Biochemist: The target is the PilT protein domain protein from Pelodictyon phaeoclathratiforme: MKIIVDTHALLWFFSNDINLSEKAREAIVNSNNDVFISIASFWEISIKLSLSKIALDIPFELLFDESEKLNMSILNVKKEHLVCLKELPFIHKDPFDRMIACQSIVENYTLVSIDKIFDDYNIERFW

The starting minibinder is: MTKKERLKEKRREYVAFYYELVEKRKAFKKKLEKQKGKLSKSERKKALEKFLEKQQKLFDEFVEQ

Computed backbone of the complex, before any changes:
Amino acid sequence: MKIIVDTHALLWFFSNDINLSEKAREAIVNSNNDVFISIASFWEISIKLSLSKIALDIPFELLFDESEKLNMSILNVKKEHLVCLKELPFIHKDPFDRMIACQSIVENYTLVSIDKIFDDYNIERFW
Amino acid sequence: MTKKERLKEKRREYVAFYYELVEKRKAFKKKLEKQKGKLSKSERKKALEKFLEKQQKLFDEFVEQ
Repeated sequence: MKIIVDTHALLWFFSNDINLSEKAREAIVNSNNDVFISIASFWEISIKLSLSKIALDIPFELLFDESEKLNMSILNVKKEHLVCLKELPFIHKDPFDRMIACQSIVENYTLVSIDKIFDDYNIERFW
Repeated sequence: MTKKERLKEKRREYVAFYYELVEKRKAFKKKLEKQKGKLSKSERKKALEKFLEKQQKLFDEFVEQ
């Protein structure tokens, strides 16, 4: 199965946070799954760090290295994602979540997210 | 087998070890908070940076074995 994690799931995973469901944690560690992280999540994290809205246990730069060592792939923004974004209904207003939604739709990746608002899109959501 | 394939097959094991490091990091940060009367903010920051560097080396070695 090919999965993409949202920003909250990513942060909870790396901090070993109880807020990450055991079902989501199992999907991420399962060797049968290909795990993707949107570059939009790193963009969002960078902004929140600059605003002091979150803190990380490790330097932001090391988050990229840790992702690689755990065989998690960073998904860059593609033209097809932007075309999807232009047509995406404003059900979810957060620009980072909207990009992640488009990547889930275009790539046909299952979205790992607690946020049920994604169910209003053509997305398979897993929590 | 390729490096990417090995990392994928070993992901559960690597995450388990990574989580041991995360919990040790949390404990070390609490220890540093108790030392505010003995260590300056700059000294505590330097100590944390050294601790994280050691953890990064341990994780790298575990993944590469």

Where do they meet?

Structural biologist: The binder's first helix runs along target residues F13 to N16 and R25 to D34. Both its helices also reach the target's stretch from D57 to N71. Every structure and binding outcome we discuss is computed rather than measured.

Biochemist: The starting design is our first baseline. I only have budget for variants that improve binding. Does R11Y+Q56H qualify?

Structural biologist: It doesn't; predicted binding falls sharply. Binder R11 hydrogen-bonds to the target backbone at I28, N30, N33, L70 and N71, while binder Q56 rests against target L62. Tyrosine probably cannot replace arginine's array of hydrogen-bond donors, but the variant has no reliable pose to inspect.

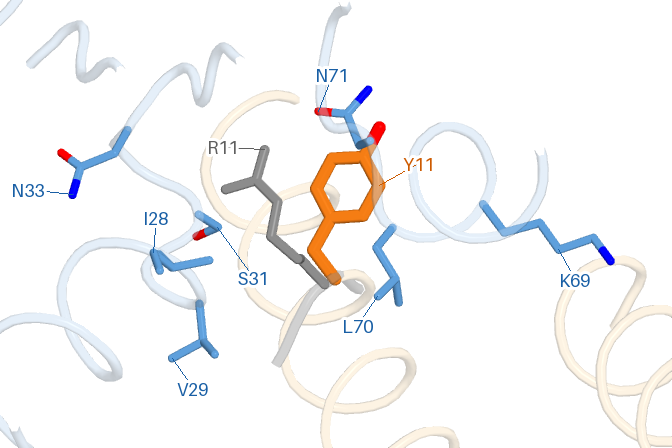
R11Y laid onto the baseline pose near target I28, N33 and N71, with the old side chain gray, the new one orange and target residues blue. Each close-up shows one of several predicted models, with close polar atoms joined by dashes; the text goes by what most predictions agree on, which may be fewer bonds.

Biochemist: Tell me plainly whether E9Q+K29N helps or harms binding.

Structural biologist: Neither, really, in the prediction, so the baseline stays. Binder position 9 only grazes target S31 either way. K29N gives up a salt bridge to target D57, and binder Q56 leaves target L62, suggesting neither contact is essential.

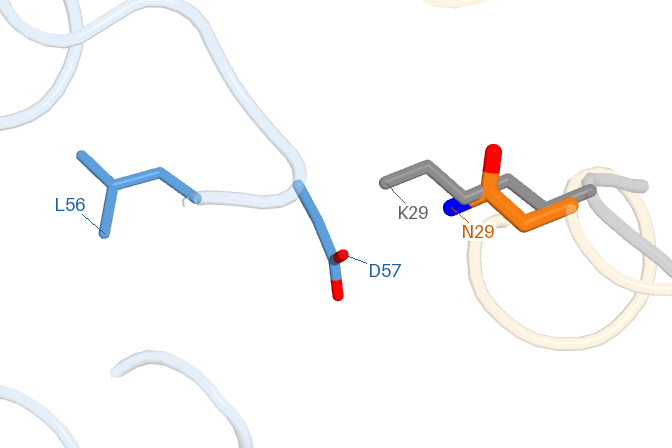
K29N beside target L56 and D57.

Biochemist: Should R11W+D60E be considered a gain-of-binding variant?

Structural biologist: No, it is predicted to lose heavily, and cannot be placed with confidence. D60E keeps the charge that pairs with target K69, so I suspect the bulky tryptophan, which is poorly equipped to reproduce arginine's backbone bonds.

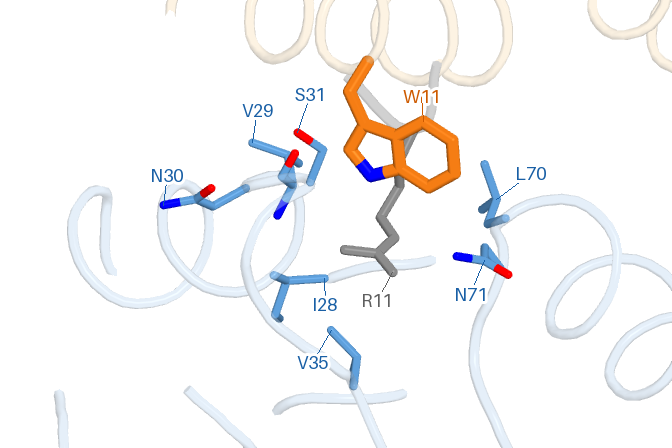
R11W among target I28, V29, L70 and N71.

Biochemist: Any binding penalty from K8R+E9Q+V22I?

Structural biologist: Yes, a predicted penalty. Binder R8 keeps the salt bridge to target D34 and adds backbone bonds to target S31 and N32, but leaves N71. Binder Q9 remains marginal. Binder I22 still meets target S15, yet nearby E23 and K26 lose their hydrogen bonds to target N16 and S15. The larger isoleucine may disturb that patch.

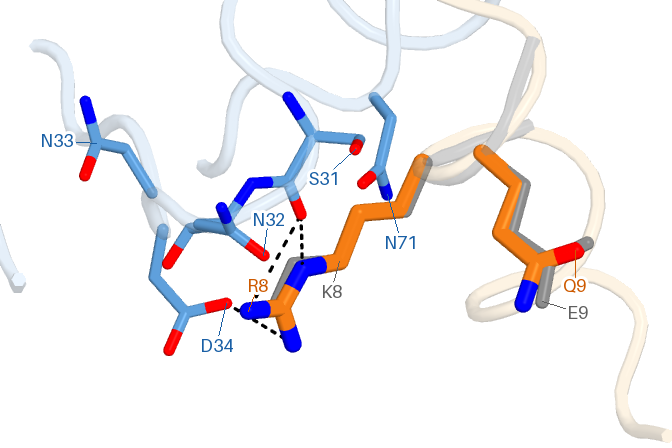
K8R and E9Q near target S31, N32 and D34.

Biochemist: Describe how K8S+Q56Y binds compared with the baseline.

Structural biologist: Far more weakly, as modelled. Binder S8 bonds to the backbone of target S31 but lacks lysine's salt bridge to D34, and binder R11 loses a hydrogen bond to target N71. Binder Y56 adds packing and a hydrogen bond with target K69, apparently without making up for those losses.

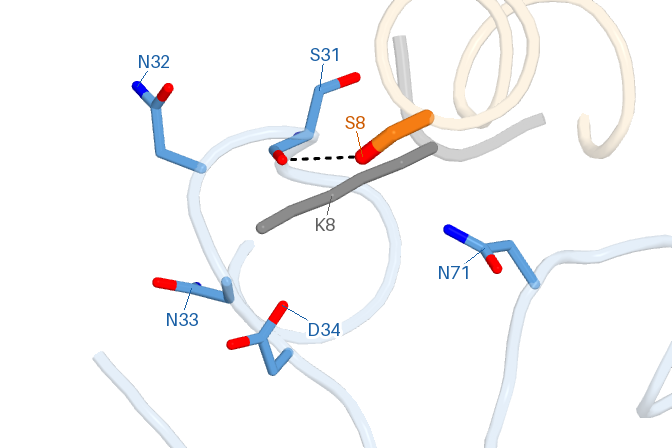
K8S near target S31, D34 and N71.

Biochemist: True or false: K8F+Y19N changes binding very little.

Structural biologist: False; computed binding deteriorates greatly. Binder F8 cannot pair with target D34. Binder Y19 lies against target F13 and hydrogen-bonds to its backbone and to target R25, whereas the smaller N19 retains only the contact with target N16. Binder R11 also loses bonds, so the damage may be spread across both patches.

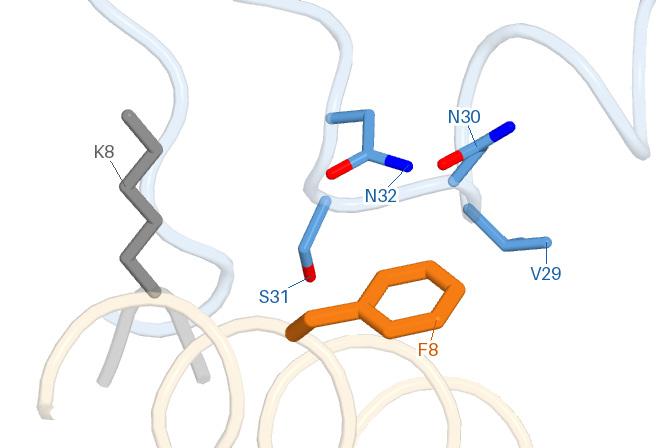
K8F near target V29 and S31, with the old binder laid onto the new pose.

Biochemist: Does R11Y+V15F earn a place in my budget?

Structural biologist: It doesn't; expected binding drops steeply, and no dependable pose emerges. Binder V15 nestles against target F13, V29 and L70. Phenylalanine might crowd them, though losing binder R11 could be explanation enough.

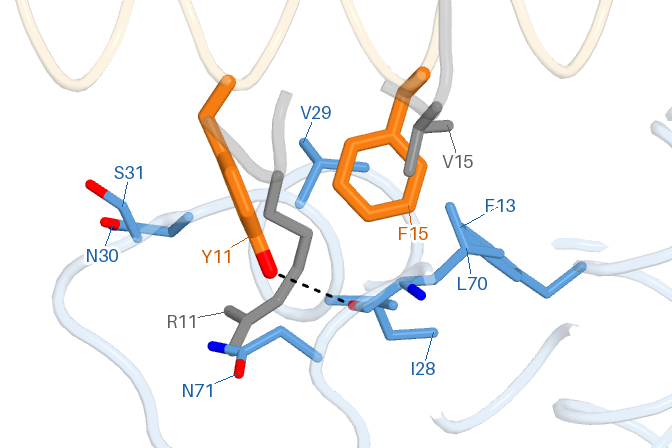
R11Y and V15F near target F13, V29, L70 and N71.

Biochemist: Plainly, does K4E+R11E+Y18L help or harm?

Structural biologist: It harms predicted binding severely, leaving the placement uncertain. In the baseline, binder K4 bonds through its backbone to target N71, and binder Y18 lies against target F14 and E66. Leucine removes that ring, while glutamate at 11 would offer negative charge to backbone oxygens that need donors.

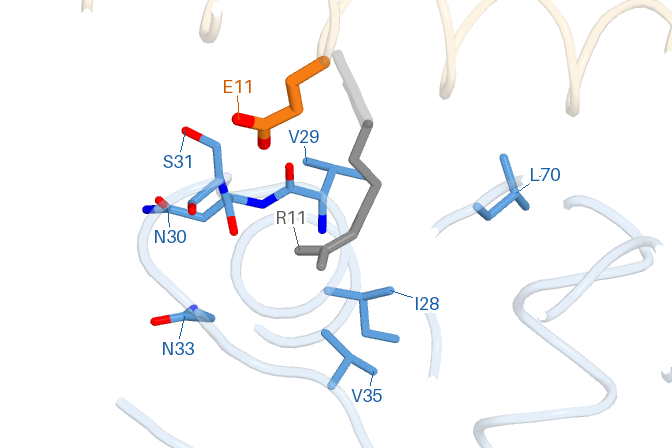
R11E laid onto the baseline pose near target I28, N30, N33 and L70.

Biochemist: Would you call R11F+Y14L+D60Q a gain-of-binding variant?

Structural biologist: No, the modelled loss is large. Binder F11 sits against target V29, S31, L70 and N71 without arginine's hydrogen bonds, and binder K8 loses its salt bridge to target D34. D60Q trades a salt bridge with target K69 for a hydrogen bond, and binder position 14 stays peripheral. Packing alone seems insufficient at 11.

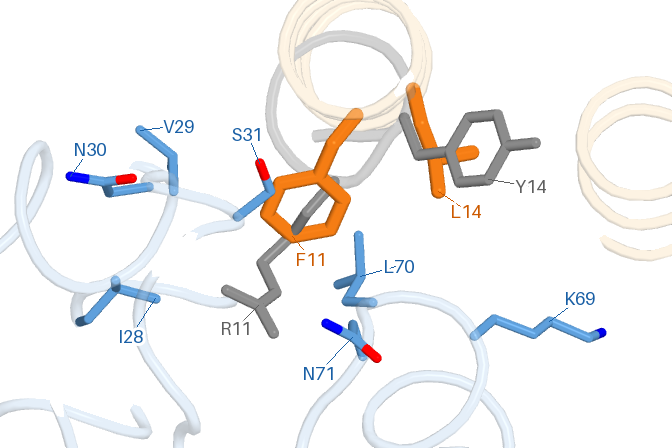
R11F and Y14L near target V29, K69, L70 and N71.

Biochemist: Is there a penalty for Y18D+Y19L+K29M?

Structural biologist: Yes, a heavy one in the prediction, with no trustworthy pose. The binder gives up the rings that meet target F14 and F13, plus the charge facing target D57. Since the K29N variant tolerates losing that charge, the tyrosine changes are likelier causes.

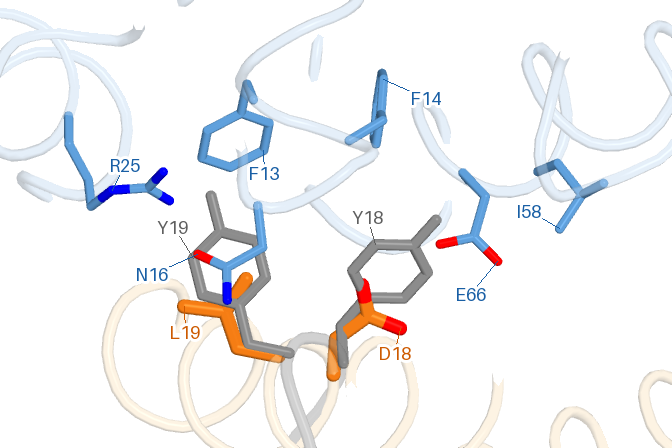
Y19L and Y18D near target F13, F14, N16 and E66.

Biochemist: How does Y14N+Y19F bind compared with the baseline?

Structural biologist: More tightly, by prediction, and it becomes the baseline. Binder F19 loses tyrosine's hydrogen bonds but lies against target F13, N16 and R25, suggesting the ring matters more than the hydroxyl. Binder position 14 still only skims target K69 and L70. Elsewhere, binder R11, Y18 and V63 gain packing against target N71, L70 and K69, respectively. Either change could be responsible.

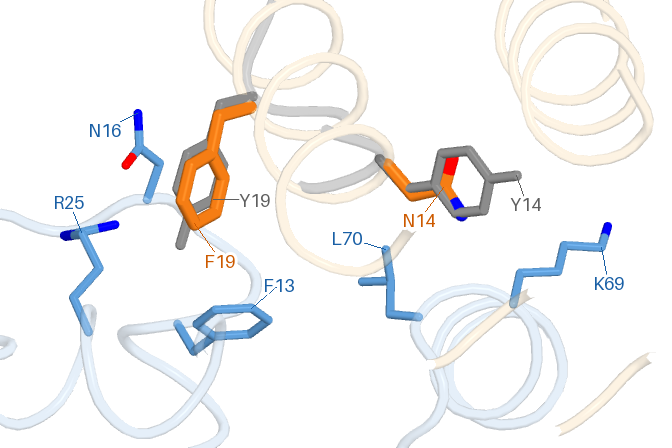
Y19F and Y14N near target F13, N16, R25, K69 and L70.

Biochemist: True or false: against this new baseline, E9V+R11F makes little difference.

Structural biologist: False; predicted binding is far worse, and the pose is unresolved. Binder E9 bonds to target S31 through its backbone, which valine could also do. Phenylalanine's side chain has no hydrogen-bond donors, so suspicion again falls on binder position 11.

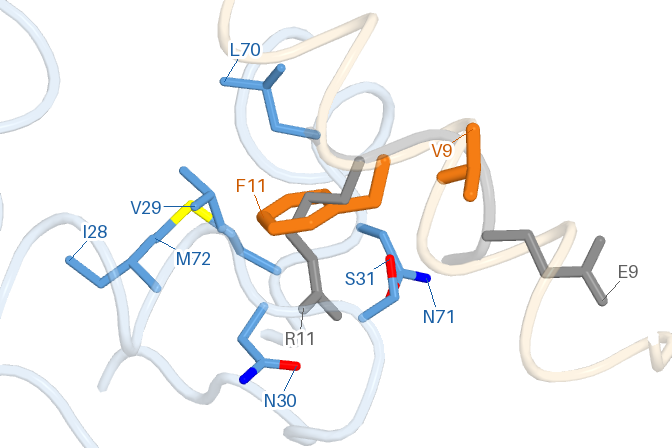
R11F and E9V laid onto the baseline pose near target I28, S31, L70 and N71.

Biochemist: On my improvements-only budget, does V15A+L48Y+V63L qualify?

Structural biologist: It qualifies; computed binding goes up, and all three changes join the baseline. Binder L48 has no consistent target contact, whereas Y48 reaches target D57, resting against it and bonding to its backbone. Binder A15 largely withdraws from target F13, V29 and L70, while binder R11 gains packing against L70, perhaps using the freed room. Binder L63 keeps the contact with target K69. Some contacts go, including binder Y18's hydrogen bond to target E66, and no single change can take the credit.

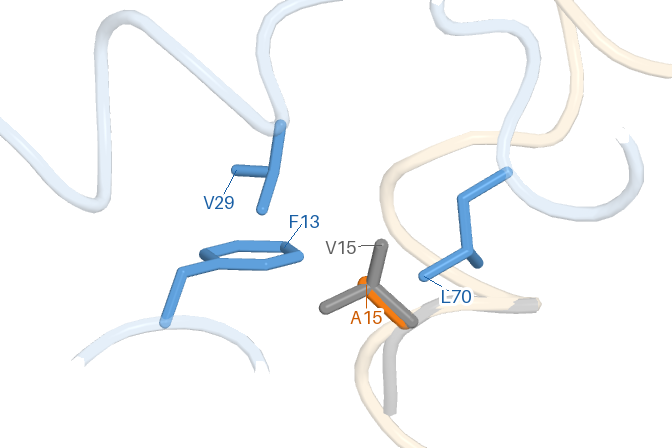
V15A facing target F13, V29 and L70.

Biochemist: Tell me whether R12L+A15I helps or harms.

Structural biologist: It harms predicted binding. Binder L12 still touches target V29 but loses the backbone bond to it and the salt bridge to target E26. Binder I15 restores packing against target F13, V29 and L70, while binder R11 loses its hold on L70. Lost charge, crowding or both could explain it.

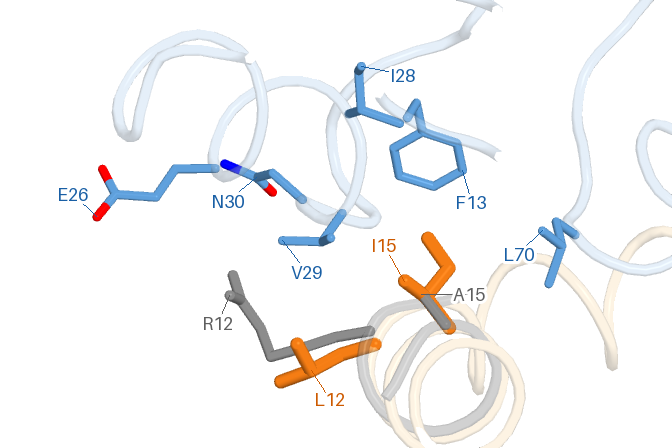
A15I and R12L near target F13, E26, V29 and L70.

Biochemist: Does L7K+F19Y count as a gain of binding?

Structural biologist: No, it is expected to lose binding. Binder K7 meets target N71 as leucine does. Binder Y19 regains hydrogen bonds to target F13 and R25, while binder V22 slips off target N16. The contacts don't readily explain the loss, though pulling a hydroxyl out of water can cost more than its new bonds repay.

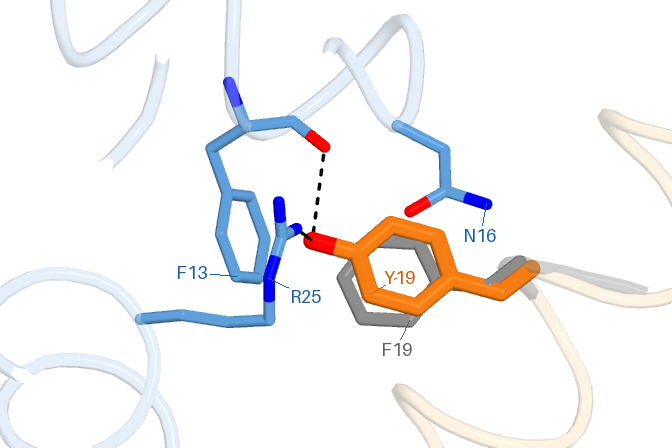
F19Y beside target F13, N16 and R25.

Biochemist: Any binding penalty from E9D+K29R+L63E?

Structural biologist: Yes, a modelled penalty. Binder D9 bonds through its backbone to target S31, and binder R29 forms a salt bridge with target D57. However, binder E63 loses contact with target K69 despite their opposite charges, binder R11 loses its bond to target I28, and binder F59 leaves target L70. Leucine may suit position 63 because it can lie along lysine's hydrocarbon stem.

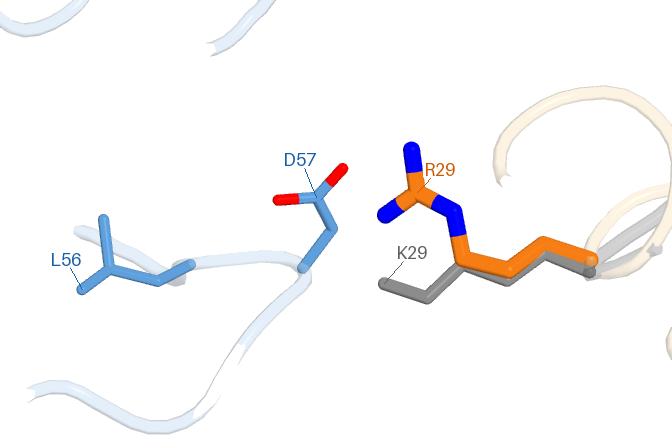
K29R beside target L56 and D57.

Biochemist: Which design comes out best overall?

Structural biologist: The one carrying Y14N+V15A+Y19F+L48Y+V63L, which has a confidently modelled interface and is predicted to bind better than the start: MTKKERLKEKRRENAAFYFELVEKRKAFKKKLEKQKGKLSKSERKKAYEKFLEKQQKLFDEFLEQ

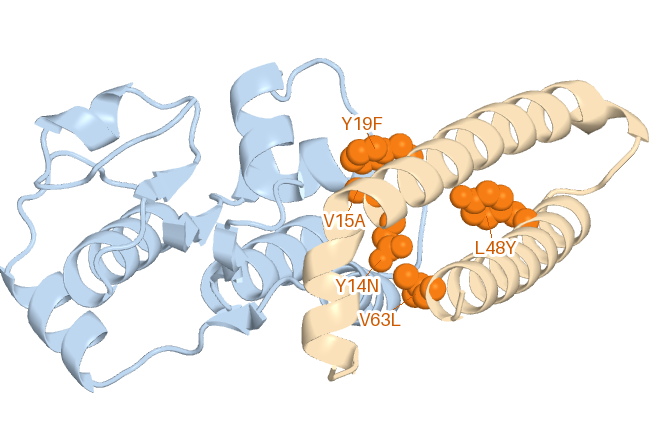
The whole final complex, with the target pale blue, the binder pale orange and side chains that differ from the start as orange spheres.

Biochemist: So what does this target want from a binder?

Structural biologist: The predictions favor arginine at binder position 11, donating hydrogen bonds to the target backbone around I28 to N33 and at L70 and N71. Every variant replacing it fares far worse, although each carries other changes too. Beside it, they favor positive side chains, with binder K8 and R12 pairing with target D34 and E26.

Further along, they favor aromatic rings at binder 18 and 19 against target F14 and F13, with phenylalanine apparently preferable at 19. The best design keeps binder 15 and 22 small. On its second helix, Y48 reaches target D57, while hydrophobic F59 and L63 and acidic D60 surround target K69.

The predictions discourage aromatic or acidic residues at binder 11 and, more tentatively, losing the charges at 8 and 12, removing the rings at 18 and 19, adding bulk at 15 or 22, or putting an acid at 63. An added hydrogen bond or salt bridge does not guarantee better predicted binding, so check what happens to the contacts around it.